Side-chain preferences of a nanobody against a TerB family protein

A helical tyrosine, offering both an aromatic face and a hydroxyl group, distinguishes the site studied here on a TerB family tellurite resistance protein from a Sphingobacteriaceae bacterium. All structures and binding effects that follow are computed, not measured.

Target sequence: MFRKDYLQRQFEEFGKVLATILGFKKSGDMQSFENEIEKAVKTFTALELDALLKMDLESFEKMVKHNETLRPDQIKILADLFYERSFVFDKQEQAEDMKDMLSRAYFLYKRYTQELTANEFNLEVNYRLQMITEIIHQPNLQ

Starting nanobody: QVQLQESGGGLVQAGGSLRLSCAASGSLFDVIGDGWYRQAPGKQREFVAISLDGYTFYAGSVKGRFTISRDNAKNTVYLQMNSLEPEDTAVYYCNVFANNKLYWGQGTQVTVSA

Backbone model:
Amino acid sequence: MFRKDYLQRQFEEFGKVLATILGFKKSGDMQSFENEIEKAVKTFTALELDALLKMDLESFEKMVKHNETLRPDQIKILADLFYERSFVFDKQEQAEDMKDMLSRAYFLYKRYTQELTANEFNLEVNYRLQMITEIIHQPNLQ
Amino acid sequence: QVQLQESGGGLVQAGGSLRLSCAASGSLFDVIGDGWYRQAPGKQREFVAISLDGYTFYAGSVKGRFTISRDNAKNTVYLQMNSLEPEDTAVYYCNVFANNKLYWGQGTQVTVSA
Repeated sequence: MFRKDYLQRQFEEFGKVLATILGFKKSGDMQSFENEIEKAVKTFTALELDALLKMDLESFEKMVKHNETLRPDQIKILADLFYERSFVFDKQEQAEDMKDMLSRAYFLYKRYTQELTANEFNLEVNYRLQMITEIIHQPNLQ
Repeated sequence: QVQLQESGGGLVQAGGSLRLSCAASGSLFDVIGDGWYRQAPGKQREFVAISLDGYTFYAGSVKGRFTISRDNAKNTVYLQMNSLEPEDTAVYYCNVFANNKLYWGQGTQVTVSA
């Protein structure tokens, strides 16, 4: 059994799930959006979204940095889900919730890039890391 | 081959307005994000405005005065700058992440006189 074939199937399955999630976000069906994110976290990582969200940011960062059980593909999937979830907090009164969720995505994306070899450089992930840095370092998020 | 070209810069009095344009010379598809940055003499380049997956964000110093927008039909991103202040004087750069690549413009000078 080739690891590459397993990873390719995981990315293809997640691609379909992500498209469904984005469709719910675009249509404004936020209940289905949240339900599909929760389901995707459990399906692809065996983790519980509620448990992850209950961790404070410092504990979450330490968990991401020291985790030895998640594969790089699972780290990327979780990062993508947190990234997409962060934009539901785009109103001014929810700016701290958005920054918190983006910071979680940032830690996961950063860990993911550290797991990549030179031949696995991901331009979109690096762009997201740069953009998240610009957003979360603003004193007043707009 | 995509190249970005900024235009619309120049000299303006404090309180005035300018609209910067950033036009792409080639085909852009799968646009993920657009950004405007600026660099004043002797300072590091700083974030001004970004649009990321349809969500917009602004530096605190330009909040409420500047607006980023995109016209996909023209492959052009804009920065509307109102209530300009001398502290807005800088070279303004655009970038676009599209076609799974990050493209940068060459910059356009904006000078705001007292």

Numbering is sequential along each chain and follows no antibody scheme. The tyrosine, target Y127, initially lies against binder I32, F97 and L102, while CDR2 covers a largely hydrophobic surface that includes target Y83, F87, M131 and I135. Every swap is made in the binder, on the running best, which at first is the starting nanobody.

(1) With G to A at position 33 in CDR1, and D to F at position 53 and F to I at position 57 in CDR2, computed binding goes down sharply. Beforehand, binder G33 grazes target Y127, D53 hydrogen-bonds to target Y83, and F57 rests on target F87, M98, I135 and L141. The mutant cannot be placed reliably, so the cause is unresolved.

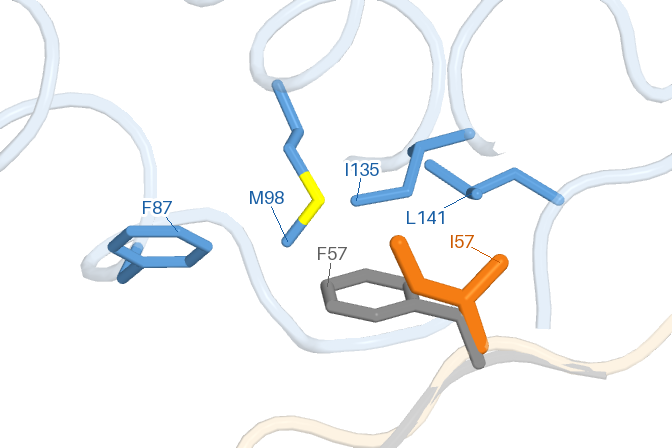
F to I at position 57, overlaid on the earlier pose, with the old side chain gray, the new one orange, and target F87, M98, I135 and L141 blue. Dashes in these pictures mark polar contacts in a single prediction; the text counts only contacts that most of the models share.

(2) Swapping D to R at position 53 alone sends computed binding far down. A salt bridge with target E84 replaces the hydrogen bond to target Y83, and the binder shifts. The longer, oppositely charged side chain may be hard to accommodate in this background.

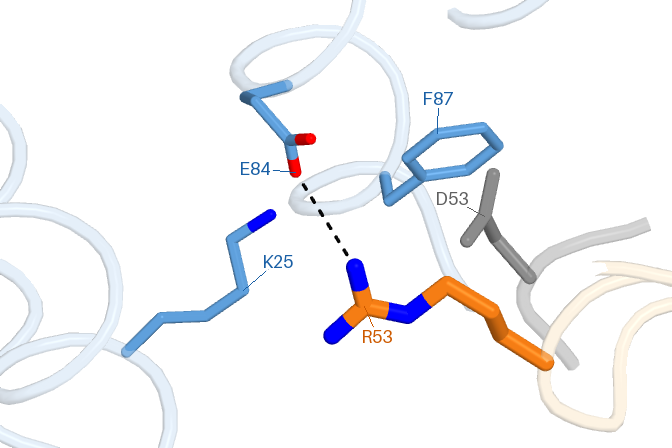
D to R at position 53 near target K25, E84 and F87, with the old binder overlaid on the new pose.

(3) This mutant combines I to Q at position 50 and Y to N at position 58 in CDR2 with F to L at position 97 in CDR3, and computed binding drops steeply. Binder I50 originally contacts target M131 and I135, Y58 brushes target Q138, and F97 covers target L123, E124 and Y127. Lost hydrophobic surface may contribute, but no dependable pose emerges.

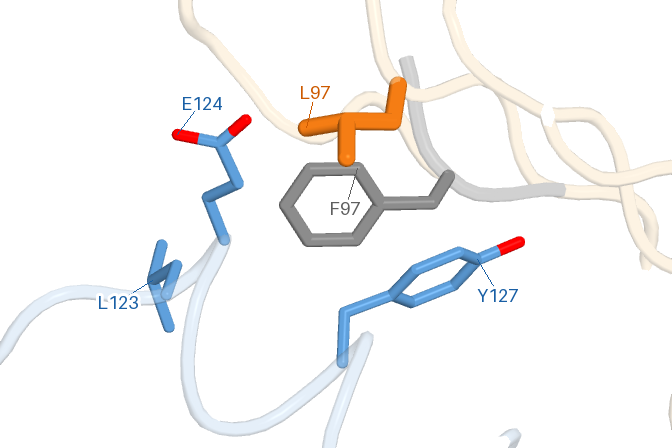
F to L at position 97 beside target L123, E124 and Y127.

(4) After Y to D at position 58, computed binding goes up. Where the tyrosine only skims target Q138, the aspartate sits against target Q142. Binder T56 gains hydrogen bonding to target K91, and binder F57 also reaches that lysine, although binder Y55 leaves target D90. The benefit may come from this resettling of CDR2. The mutant becomes the running best.

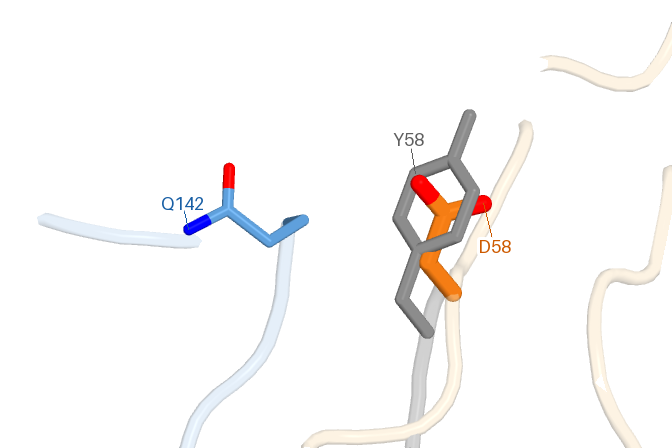
Y to D at position 58 beside target Q142.

(5) Pairing D to R at position 53 with F to Y at position 97 takes computed binding far down. In the running best, D53 hydrogen-bonds to target Y83 and forms a salt bridge with target R128, while F97 lies on target L123, E124 and Y127. Arginine could turn that attraction into repulsion, but the mutant's placement is uncertain and the tyrosine's effect is not isolated.

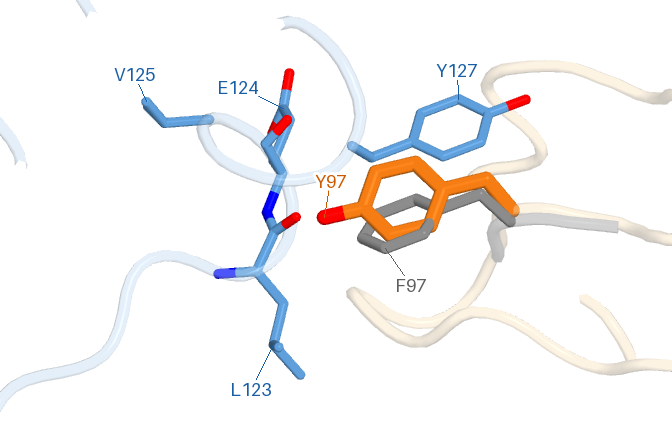
F to Y at position 97, overlaid on the earlier pose, with target L123, E124, V125 and Y127.

(6) The swap of I to L at position 50 leaves computed binding about level. The side chain keeps target I135 and trades target M131 for E134, suggesting some freedom of aliphatic shape here. The running best retains isoleucine.

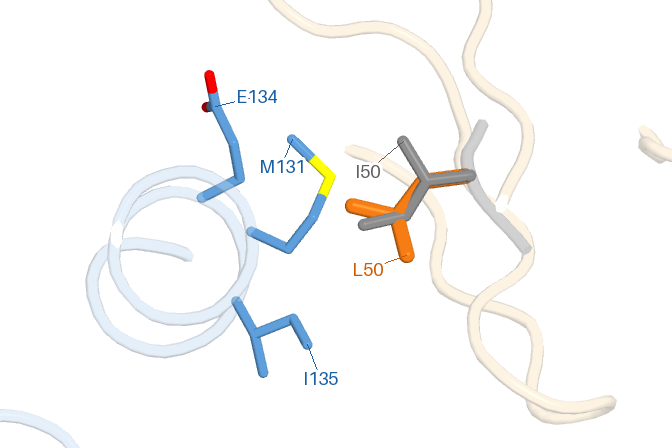
I to L at position 50 among target M131, E134 and I135.

(7) When I to E at position 32 in CDR1 accompanies D to R at position 53, computed binding goes up. Binder I32 lies against target E124 and Y127. Its replacement keeps Y127, hydrogen-bonds to target Y83 and forms a salt bridge with target R128, taking over the former roles of binder D53. Binder R53 pairs with target E84 and leans on F87, and binder Y55 gains hydrogen bonds to the target backbone at F87 and F89. Since arginine alone is unfavorable in mutant 2, the swaps probably complement each other, despite like charges nearby (target E124 for the glutamate, R128 for the arginine). Both are carried forward.

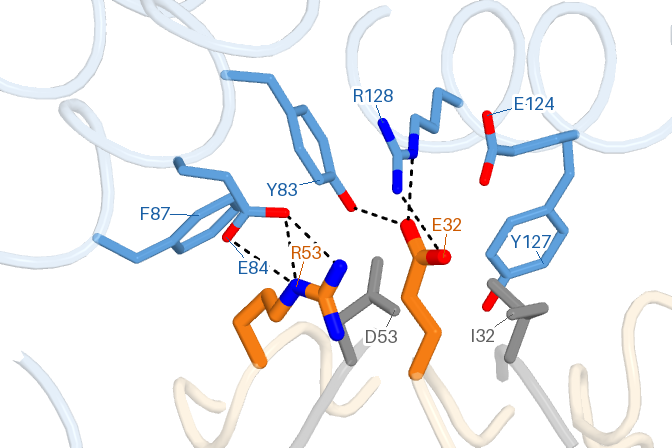
I to E at position 32 and D to R at position 53, with target Y83, E84, F87, E124, Y127 and R128.

(8) With E to D at position 32, F to I at position 97 and L to S at position 102, computed binding falls heavily. No trustworthy pose results. Aspartate may be too short to reach target Y83 and R128, and the smaller CDR3 side chains may uncover target Y127, but these effects cannot be separated.

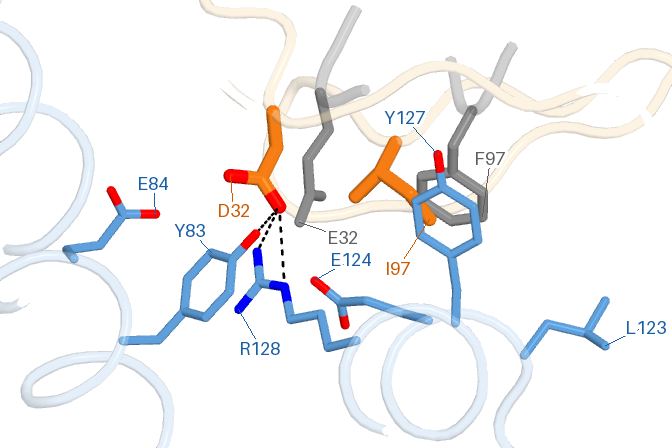
E to D at position 32 and F to I at position 97, with target Y83, L123, E124, Y127 and R128.

(9) Changing K to T at position 101 in CDR3 makes little difference to computed binding. Neither residue touches the target consistently, which fits the result, and the swap is not kept.

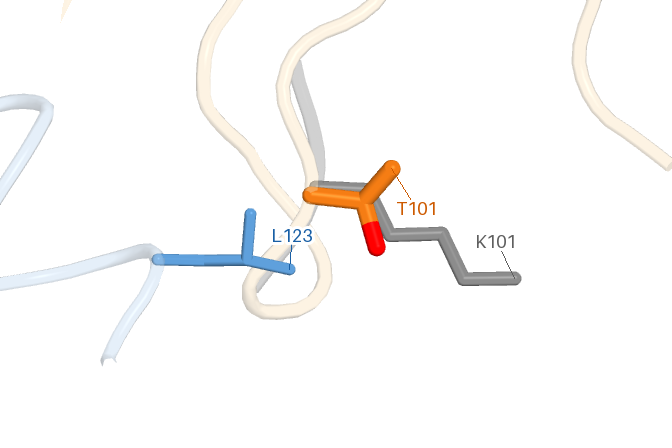
K to T at position 101, shown with target L123.

(10) Together, D to Y at position 34 in CDR1 and the CDR2 swaps L to T at position 52 and Y to N at position 55 bring computed binding far down. Binder D34 hardly reaches target Y127, whereas L52 nestles among target Y83, F87, Y127 and M131. Binder Y55 hydrogen-bonds to the target loop backbone and lies against target F87, K91 and M98. Smaller polar residues might forfeit this packing, though the mutant has no reliable placement to confirm it.

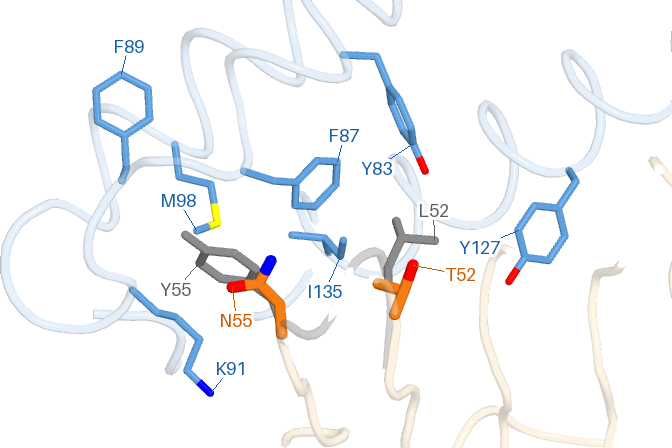
Y to N at position 55 and L to T at position 52, overlaid on the earlier pose, with target Y83, F87, F89, K91, M98 and Y127.

(11) For L to F at position 52 plus Y to A at position 55, computed binding goes down by a wide margin. Binder F52 keeps target Y83, F87 and M131 and exchanges Y127 for I135. Binder A55 loses the backbone hydrogen bonds and merely grazes target K91 and Q142. Binder I50 and F57 also part from target I135 and M98, respectively. Removing the tyrosine is a plausible cause, but so is extra bulk at position 52.

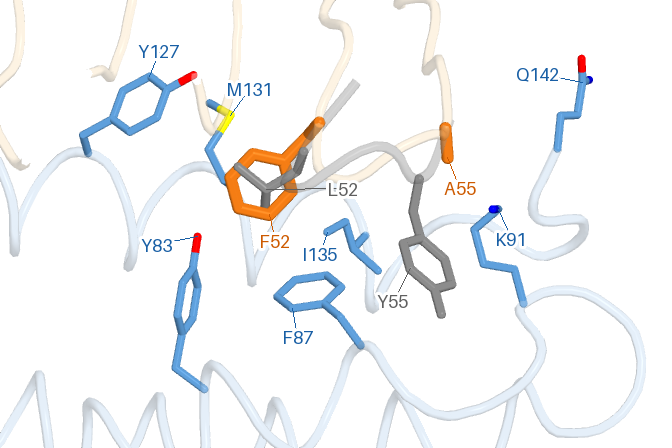
L to F at position 52 and Y to A at position 55, with target Y83, F87, K91, M131 and I135.

(12) Following F to S at position 57, computed binding stays about the same. The ring contacts target K91, M98, I135 and L141, of which serine keeps only I135. Binder L52 and Y55 now reach that isoleucine too, perhaps compensating, although contacts with target Y127 and the F87 backbone are also lost. Phenylalanine remains in the running best.

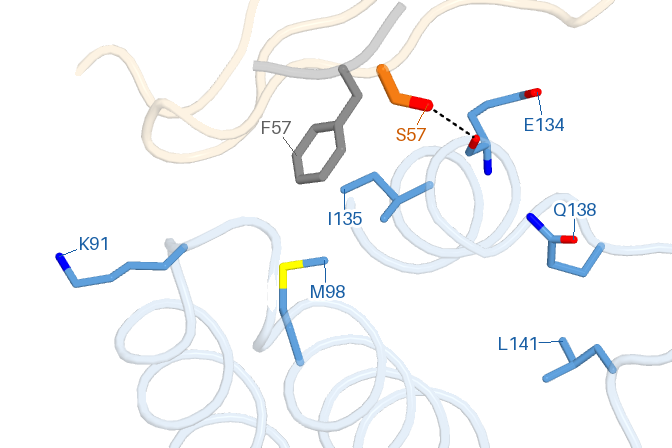
F to S at position 57 among target K91, M98, I135 and L141.

(13) Combining I to K at position 50, R to S at position 53 and L to N at position 102 moves computed binding down. Binder K50 preserves the old packing and adds a salt bridge with target E134. However, binder S53 cannot form the bridge to target E84, N102 scarcely meets target Y127, and binder E32 and L52 lose target Y83. These losses appear to outweigh the gains, which include a hydrogen bond from binder Y37 to target Q130.

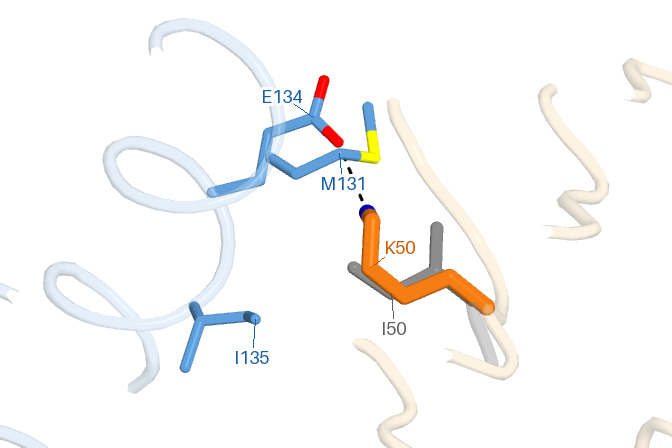
I to K at position 50 beside target M131, E134 and I135.

(14) The swaps R to Y at position 53, F to Q at position 97 and N to S at position 100 lower computed binding greatly. They remove the charge that pairs with target E84 and the ring that covers target L123, E124 and Y127, while binder N100 in CDR3 has only glancing contact to lose. With no credible pose, the blame cannot be divided.

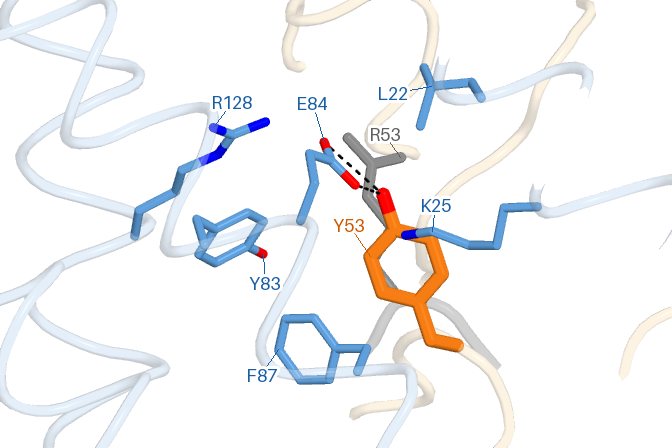
R to Y at position 53 among target K25, Y83, E84, F87 and R128.

(15) With A to S at position 59 in CDR2, computed binding is essentially unchanged. Alanine just reaches target Q138 and serine makes no lasting contact, so little seems to be at stake. Alanine stays.

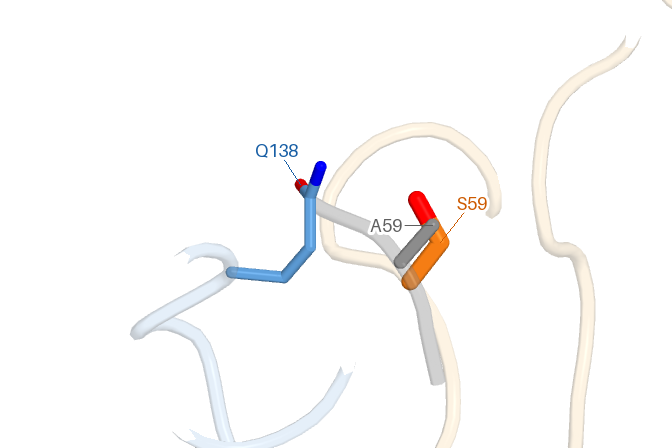
A to S at position 59, shown with target Q138.

(16) This mutant carries F to S at position 29 in CDR1, L to V at position 52 and F to Y at position 97, and computed binding goes up. Position 29 has no persistent contact in either form. Binder V52 keeps target F87 and M131 but gives up Y83 and Y127, Y97 has the same partners as the phenylalanine, and binder R53 comes near the like charge of target K25. The contacts do not explain the gain, and no swap is isolated. All three enter the running best.

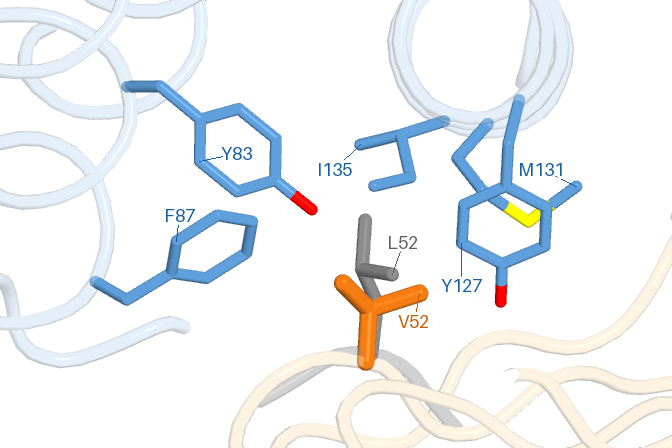
L to V at position 52 among target Y83, F87, Y127, M131 and I135.

(17) On swapping Y to R at position 97, computed binding goes down sharply. Arginine still meets target E124 and Y127 but loses L123, and binder E32 slips off target Y127. This patch apparently suits an aromatic ring better than a flexible cation, despite the nearby glutamate.

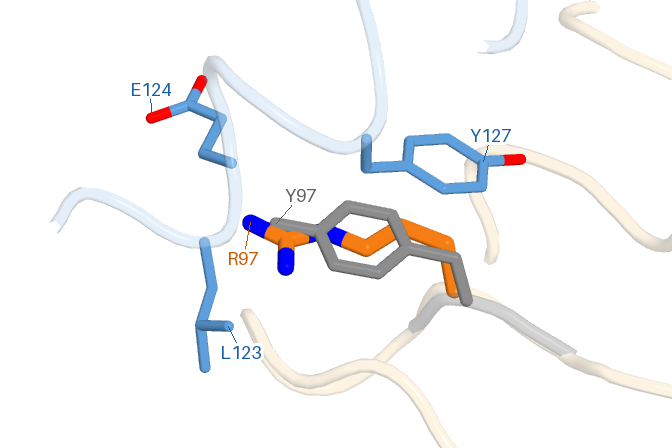
Y to R at position 97 beside target L123, E124 and Y127.

(18) The swap of G to D at position 33 produces a large fall in computed binding. Glycine has only slight contact with target Y127, whereas aspartate presses against it and forms a hydrogen bond. Neighboring binder E32, however, loses its hydrogen bond to target Y83 and its packing against both target tyrosines. The added bulk or charge probably displaces the glutamate.

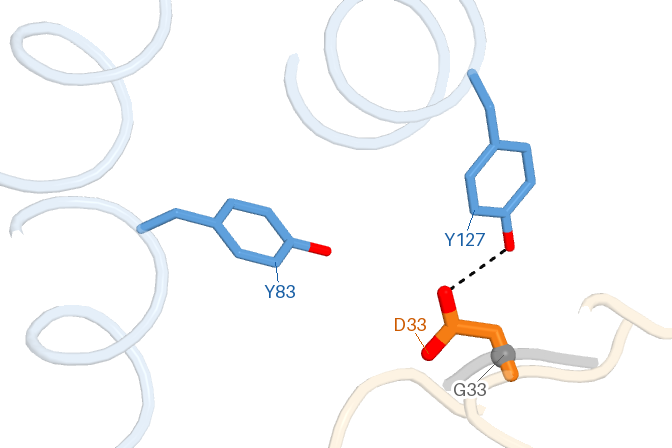
G to D at position 33 beside target Y83 and Y127.

The best design overall is mutant 16, whose computed binding is far above that of the start and whose interface is predicted with confidence. It differs from the starting nanobody by S29, E32, V52, R53, D58 and Y97.

Final sequence: QVQLQESGGGLVQAGGSLRLSCAASGSLSDVEGDGWYRQAPGKQREFVAISVRGYTFDAGSVKGRFTISRDNAKNTVYLQMNSLEPEDTAVYYCNVYANNKLYWGQGTQVTVSA

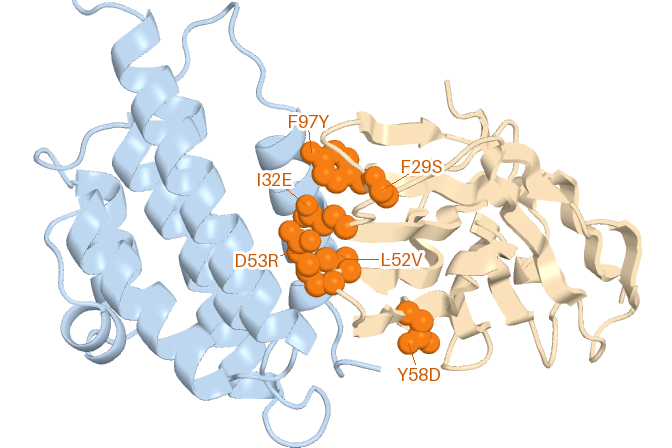
The final complex, with the target pale blue, the binder pale orange and side chains that differ from the start as orange spheres.

The predictions favor a matched pair of binder charges: glutamate at position 32 for target Y83 and R128, and arginine at position 53 for target E84. Around these, they favor aliphatic residues at positions 50 and 52 against target F87, M131 and I135, and an aromatic ring at position 97 with leucine at 102 over target L123 and Y127. Tyrosine at position 55 suits the backbone of the target loop, although it, like positions 52 and 102, is changed only in combination. Aspartate is preferred to tyrosine at position 58, while positions 57, 59 and 101 tolerate the small polar residues tried.

The predictions disfavor arginine at position 53 without glutamate at 32, arginine at 97, aspartate in place of glycine at 33, and combinations that strip away several packing side chains. A new salt bridge or hydrogen bond is not expected to help if it costs the binder its hold on target Y83 and Y127.